Reading a minibinder's interface with a hydrogenase maturation protease

The starting design is a 71-residue minibinder that lays its first strand and first helix against the hydrogenase maturation protease of Amycolatopsis alkalitolerans. Nothing here rests on binding measurements, since every structure and outcome is a computed prediction.

The target sequence is: MLSVKRWGRSPMSGTVVLGLGNVICSDGGLGVHAISRLHQHYQFPADVELVEGGTAGLRLLPRLADADRAVLIDAVDVGAAPGTLVRLEGDDLDCYVRGVSARATGLADLLHAARQGGKSPSRLVLHGAQPAETGLGTRLSGPVAAALGMLAGRVAADLMPAPERA

The starting binder sequence is: MKKKTYFINFPGTKEEFLEIVELMQENFEAYSKERARKHPSEVRKVKFTENYDEEKKEGKIEAVIEEEKLQ

Predicted structure:
Amino acid sequence: MLSVKRWGRSPMSGTVVLGLGNVICSDGGLGVHAISRLHQHYQFPADVELVEGGTAGLRLLPRLADADRAVLIDAVDVGAAPGTLVRLEGDDLDCYVRGVSARATGLADLLHAARQGGKSPSRLVLHGAQPAETGLGTRLSGPVAAALGMLAGRVAADLMPAPERA
Amino acid sequence: MKKKTYFINFPGTKEEFLEIVELMQENFEAYSKERARKHPSEVRKVKFTENYDEEKKEGKIEAVIEEEKLQ
């Protein structure tokens, strides 16, 4: 009784926002907290889909493969001060993902699988903040919690329509 | 005919809010210019408004694009 599927041959023209991470790992849950904040304080056109991706891993592939643009939100470890906001796109994102692959994370596997599938967004951006702690805990650290509002705002700015660039 | 509406309720400082406004405005204006260039036969109504409430420490943005083909 599955008469309509989102990821069939129907064109999908839209944006997906994936909040990644684990809410019981302190700052490691940042992406999910960011989705909750976006949902609570923002309204977007119908072609923008907010997704609590959590730890779903490769099950997120259809959402990523079917979108024209994707915004990922996660804790991003670049050795900066805790709470530092980070935005990675293009070569910078590729470089980060290669480094993270050496440390084994679900993000690298997801992005690699999307590229291998031959259908991926024309624009892919990673937003995040430098974590202070990722041990057991359900609360964001002080610095990361203080950065959450601005993180969500910067994600929302990317969700505005933008000109197509060659 | 297409209409895209964005509403933002941004709790934060005025400085943070104005940074977000600038980022959104730049994207919104660039998009509007590109749409006008690619679709000159469409009528395009564009609204971008913002205000910041100092007492509540909240900013609000409304951004709307509405497009119609000329008859």
């Amino acid at each position: 009784m599955l008469s309509v599927k989102r990821w069939g041959r129907s064109p999908m023209s839209g944006t997906v926002v994936l909040g990644l991470g684990n809410v019981i790992c302190s700052d490691g849950g940042l992406g999910v907290h960011a989705i909750s904040r976006l949902h609570q304080h923002y309204q977007f056109p119908a072609d923008v889909e907010l997704v609590e991706g959590g730890t779903a891993g490769l099950r997120l592939l259809p959402r990523l493969a079917d979108a024209d643009r994707a915004v990922l939100i996660d804790a991003v470890d670049v050795g900066a001060a805790p709470g530092t906001l980070v935005r990675l796109e293009g070569d910078d994102l590729d470089c980060y993902v290669r480094g993270v692959s050496a440390r084994a994370t679900g993000l690298a596997d997801l992005l690699h699988a999307a590229r291998q599938g031959g259908k991926s967004p024309s624009r892919l951006v990673l937003h995040g903040a430098q974590p202070a702690e990722t041990g057991l805990g359900t609360r964001l650290s002080g610095p990361v919690a203080a950065a959450l509002g601005m993180l969500a705002g910067r994600v929302a700015a990317d969700l505005m329509p933008a000109p197509e660039r060659a | 005919m297409k209409k895209k509406t964005y509403f933002i309720n941004f709790p934060g400082t005025k400085e943070e809010f104005l940074e977000i406004v600038e980022l959104m405005q730049e994207n919104f204006e660039a998009y509007s210019k590109e749409r006008a260039r690619k679709h000159p036969s469409e009528v395009r109504k564009v609204k971008f408004t913002e205000n910041y409430d100092e007492e509540k420490k909240e900013g609000k943005i409304e951004a709307v694009i509405e497009e119609e083909k000329l008859q």

The binder's strand runs beside target residues H41 to P45, pairing backbone to backbone through binder F7 and N9. Its helix lies along the target helix bearing M150, R154 and A157, then follows the target's tail from M160 to E164. Each design below is compared with the baseline, the best design up to that point.

What does A30V, in the binder's helix, do? Predicted affinity decreases. Valine rests against target P163 just as alanine does, and binder R35 and K38 even gain contacts with target E164. These contacts do not explain the loss, though a β-branched side chain generally suits a helix less well than alanine.

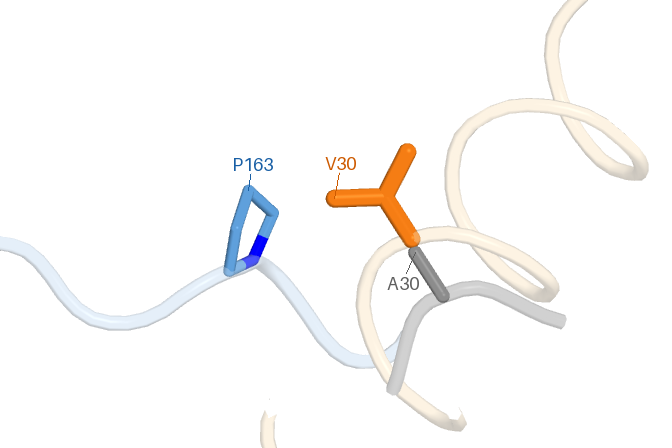
A30V beside target P163, with the old side chain in gray, the new one in orange and target residues in blue. Here and below, any dashes link polar atoms that lie close in one sampled model; the description keeps to bonds found in a majority of the models.

How does the helix respond to I20F+E34R? Predicted affinity falls sharply. In the baseline, I20 nestles against target M150, G153 and R154, while E34 lies on target P163. Neither replacement can be placed reliably in the model. A phenyl ring might crowd the target helix, but the charge reversal could also be responsible.

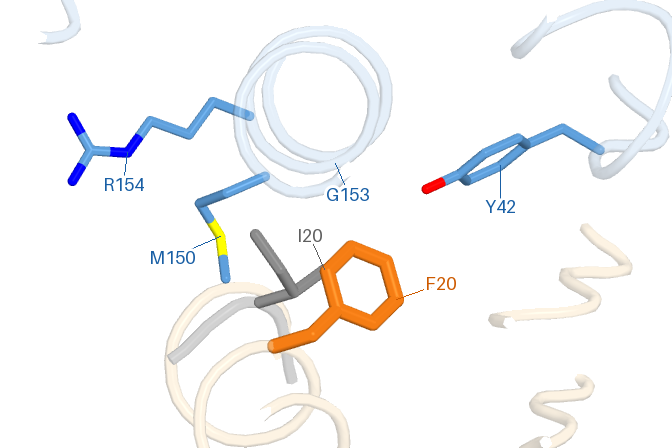
I20F with target Y42, M150, G153 and R154.

What about E19Y, also in the helix? Predicted binding is essentially unchanged, and the starting design remains the baseline. Glutamate touches target M150 and forms a salt bridge with target R154, whereas tyrosine lies against both. Its broad ring may make up for the lost charge pair.

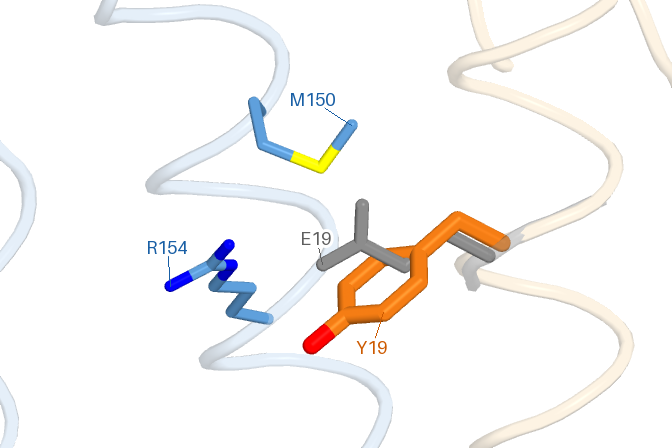
E19Y with target M150 and R154.

What happens with F10A in the strand? This design is a poorer predicted binder. Phenylalanine covers target G149 and M150, and with alanine the model gives no dependable placement. The ring may help seat this version of the binder, but that is only an inference.

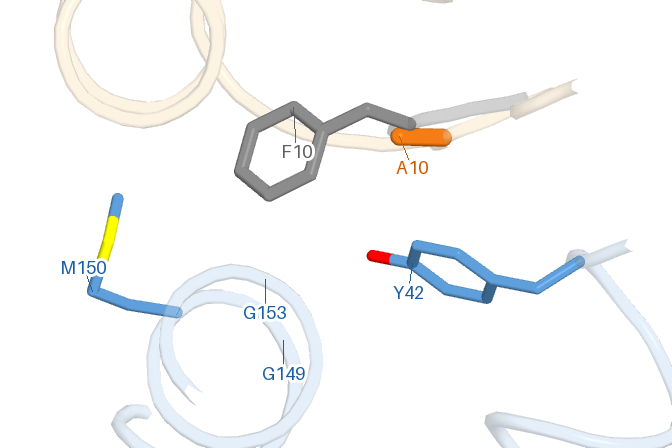
F10A with target Y42, G149, M150 and G153.

How does E19D fare in the helix? Predicted binding is weaker. Aspartate keeps the negative charge but is one carbon shorter, so it loses the salt bridge to target R154 and only grazes target M150. Since tyrosine is tolerated here, reach seems to matter more than charge.

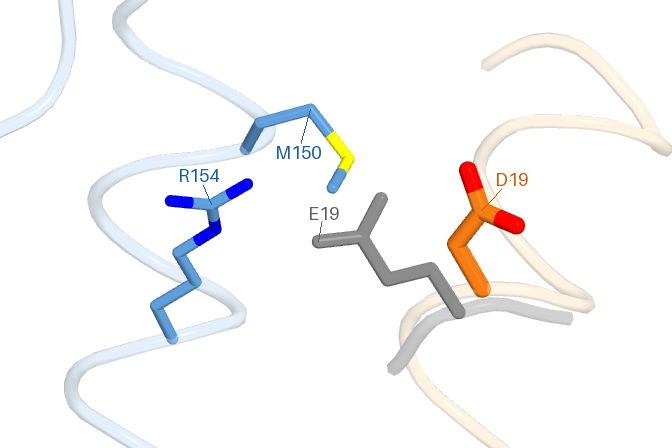
E19D with target M150 and R154.

What follows from N27R, midway along the helix? Predicted affinity rises, and this design becomes the baseline. Asparagine hydrogen-bonds to the backbone of target A157. Arginine instead forms a salt bridge with target D158 and lies against target M160, while binder Y6 picks up a contact with target L159. A long side chain with a positive tip plausibly suits a spot where an acid sits near a methionine.

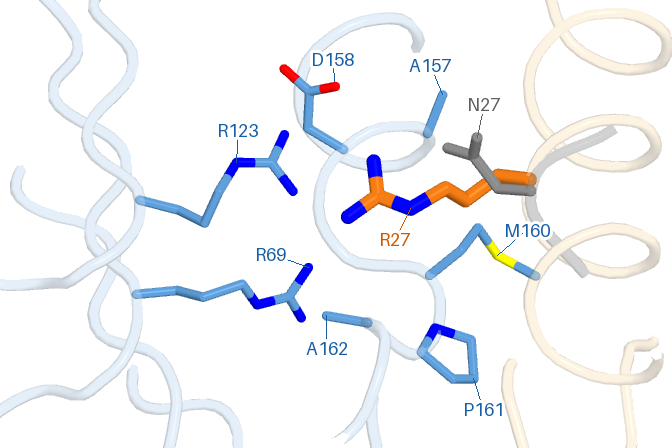
N27R with target residues including A157, D158 and M160.

With R27 in place, what does I8M+Y31W do to the strand and helix? Predicted affinity decreases. Methionine keeps the contact that I8 makes with target Y42, and tryptophan covers target P161 and A162 as Y31 does. With the same partners retained, the contacts offer no clear cause, and neither mutation can be singled out.

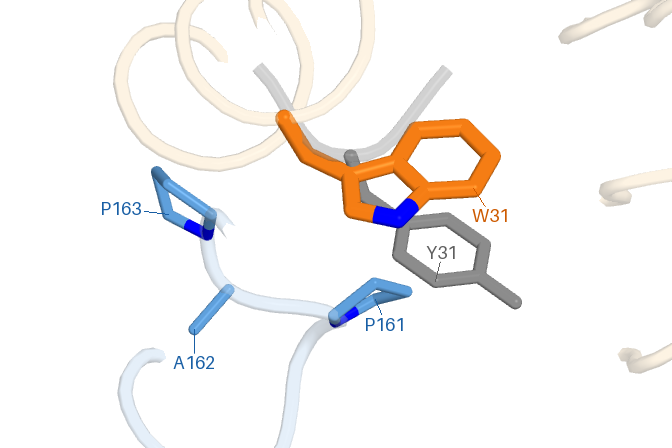
Y31W with target P161, A162 and P163.

And K38F, at the far end of the helix? Predicted binding is much weaker. In this baseline, lysine hydrogen-bonds to the backbone of target E164, while phenylalanine finds no lasting partner on the target. A nonpolar ring cannot donate that bond and is probably a poor match for the charged tail.

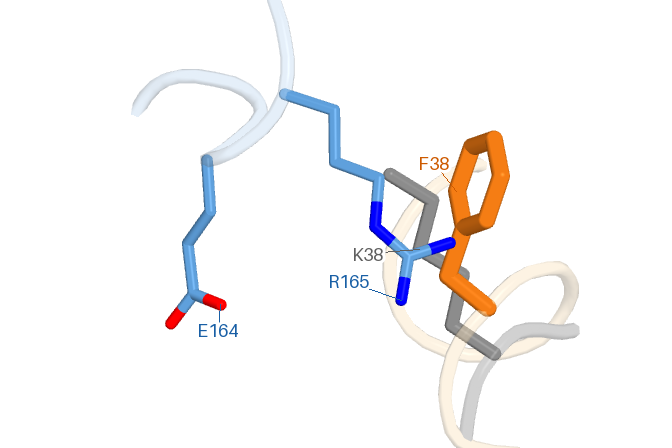
K38F with target E164 and R165.

What does the strand make of F7K? Predicted affinity stays about level, so F7 remains. Lysine preserves both the backbone hydrogen bond and the side-chain contact with target Q43, and binder E34 gains contacts with target E164. That such different residues serve equally suggests that this position works mainly through its backbone.

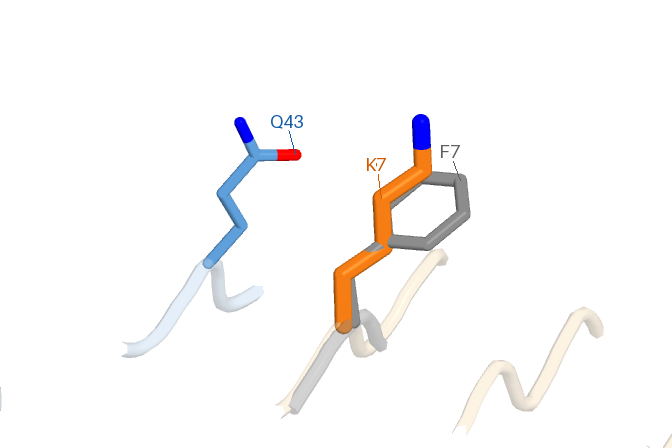
F7K with target Q43.

How does K4M, near the start of the strand, compare? It is neither a better nor a poorer predicted binder, and the baseline stands. Lysine touches target P45 and forms a salt bridge with target D47. Methionine gives up that bridge but touches both P45 and target P161, apparently an even trade of charge pairing for nonpolar contact.

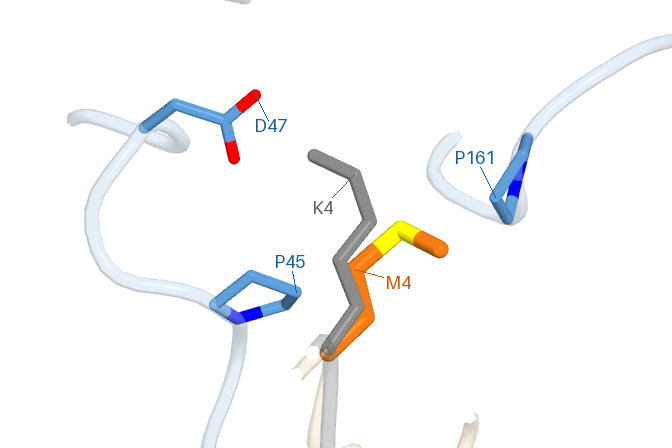
K4M with target P45, D47 and P161.

What happens when the strand takes K4L+Y6L? Predicted affinity falls a long way. Y6 sits among target F44, P45, L159, M160 and P161 and hydrogen-bonds to the L159 backbone. Leucine keeps only F44 and M160 and has no hydroxyl for that bond. L4, meanwhile, trades target P45 and D47 for M160 and P161, and binder I20 and Y31 lose contact with target R154 and A162, respectively. Because position 4 tolerates methionine, losing the tyrosine is the likelier cause, though Y6L is not tested alone.

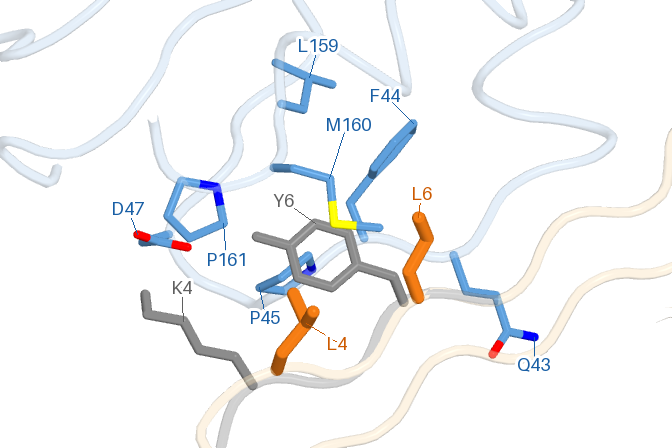
K4L+Y6L with target residues including F44, P45, D47, L159, M160 and P161.

What comes of F28L in the helix? Predicted affinity increases, and the new baseline carries N27R+F28L. Both side chains rest on target M160, so the contacts alone do not account for the gain. Leucine may fit against the methionine more comfortably, and it generally favors a helix.

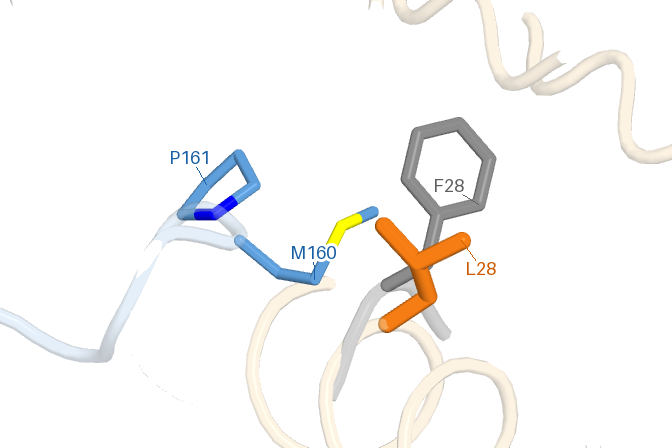
F28L with target M160 and P161.

What is the effect of R35K, further along the helix? Predicted binding hardly moves, and R35 stays. Arginine forms a salt bridge with target E164 in this baseline, whereas lysine makes no consistent contact with the target. This particular bridge seems to contribute little.

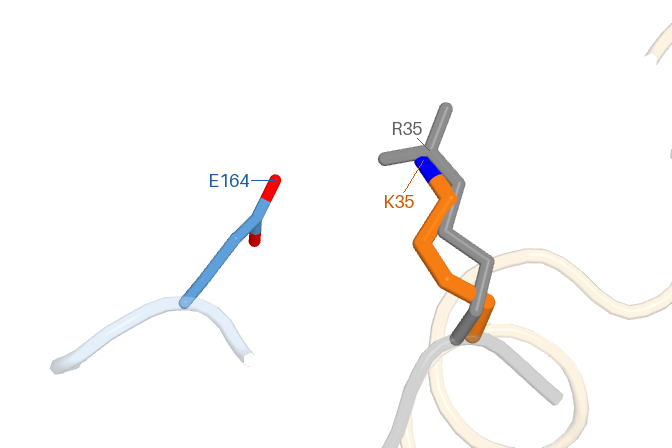
R35K with target E164.

What about S41D, in the binder loop after the helix? Predicted affinity is about the same, and the mutation is not kept. Neither serine nor aspartate holds a contact with the target, so the added charge presumably has little to act on.

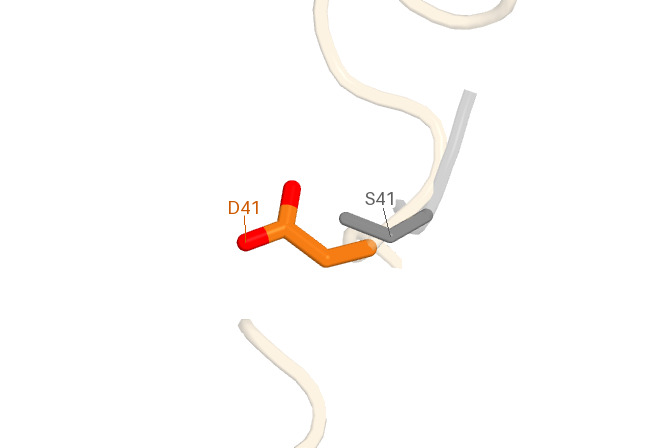
S41D, with no target residue near enough to be drawn.

How does the strand take F10I? This design is a far poorer predicted binder. Isoleucine leaves the phenylalanine's partners, target G149 and M150, and touches target Y42 instead. Binder P11 loses its backbone hydrogen bond to target R37, and binder R27 comes close to the like charge of target R123. The branched side chain may shift how the binder sits.

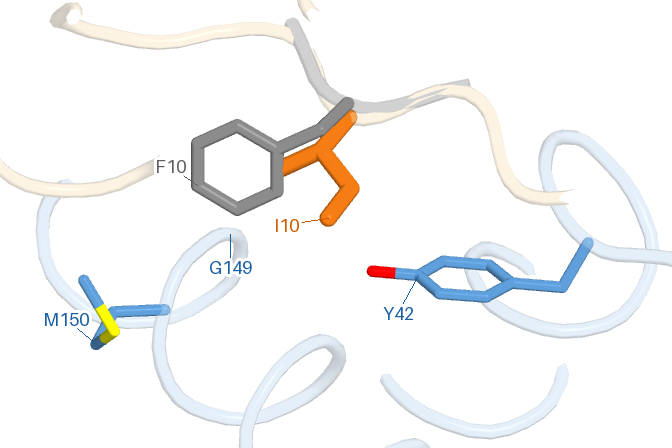
F10I with target Y42, G149 and M150.

What does K4M+F10A do to the strand on the N27R+F28L baseline? Predicted binding is stronger, and both mutations are kept. M4 again exchanges the salt bridge to target D47 for contact with target P161. A10 leaves target G149 and M150 for target H41, while binder N9 swaps its packing against H41 for a further backbone hydrogen bond to it. Binder I20 loses contact with target R154. The strand may settle more snugly beside H41, yet on earlier baselines K4M alone is neutral and F10A alone lowers predicted affinity. The gain could therefore depend on the pairing or on the changed helix, and neither mutation can take sole credit.

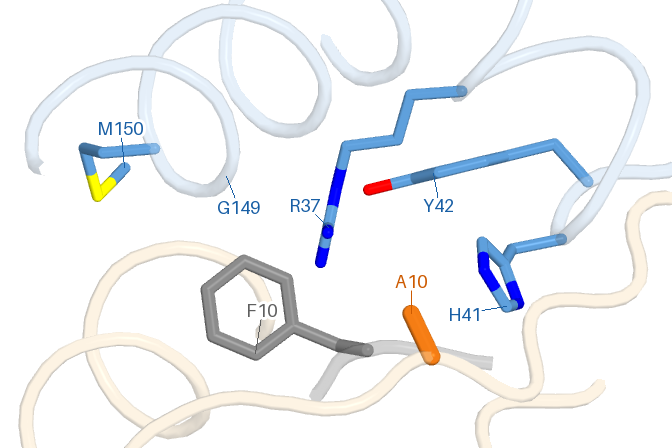
F10A with target R37, H41, Y42, G149 and M150.

The best design overall carries K4M+F10A+N27R+F28L. It is a far better predicted binder than the starting design, and its interface is modelled with confidence.

Its sequence is: MKKMTYFINAPGTKEEFLEIVELMQERLEAYSKERARKHPSEVRKVKFTENYDEEKKEGKIEAVIEEEKLQ

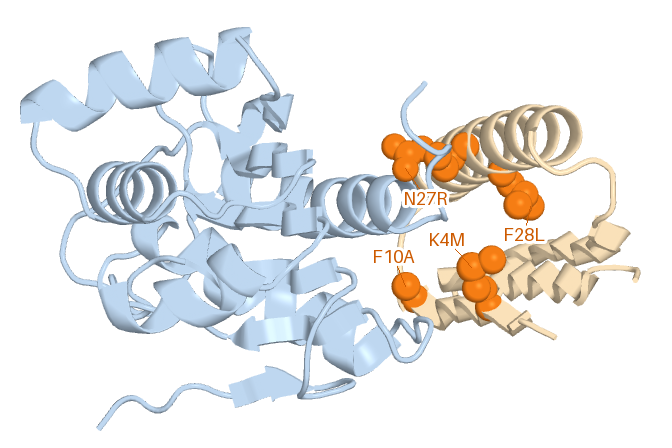
The final complex, with the target in pale blue, the binder in pale orange and side chains that differ from the start as orange spheres.

For this target, the predictions favor a binder strand that pairs with target H41 and Q43 through the backbone at positions 9 and 7, with P11 bonding to target R37. Tyrosine at binder position 6 appears central, bridging target F44 and P45 to L159 through P161. Position 7 accepts phenylalanine or lysine, and position 4 lysine or methionine. Position 10 depends on context: alanine is favored only in the design that also has M4, R27 and L28, and isoleucine is disfavored.

Along the binder's helix, the predictions favor alanine over valine at 30, leucine at 28 against target M160, and arginine at 27 to reach target D158. Position 19 seems to need enough length to meet target M150 and R154, and position 38 does better with lysine than with a nonpolar ring near target E164. The combinations I20F+E34R, I8M+Y31W and K4L+Y6L are predicted to weaken binding and are best avoided, while the swaps tried at binder positions 35 and 41 make little difference.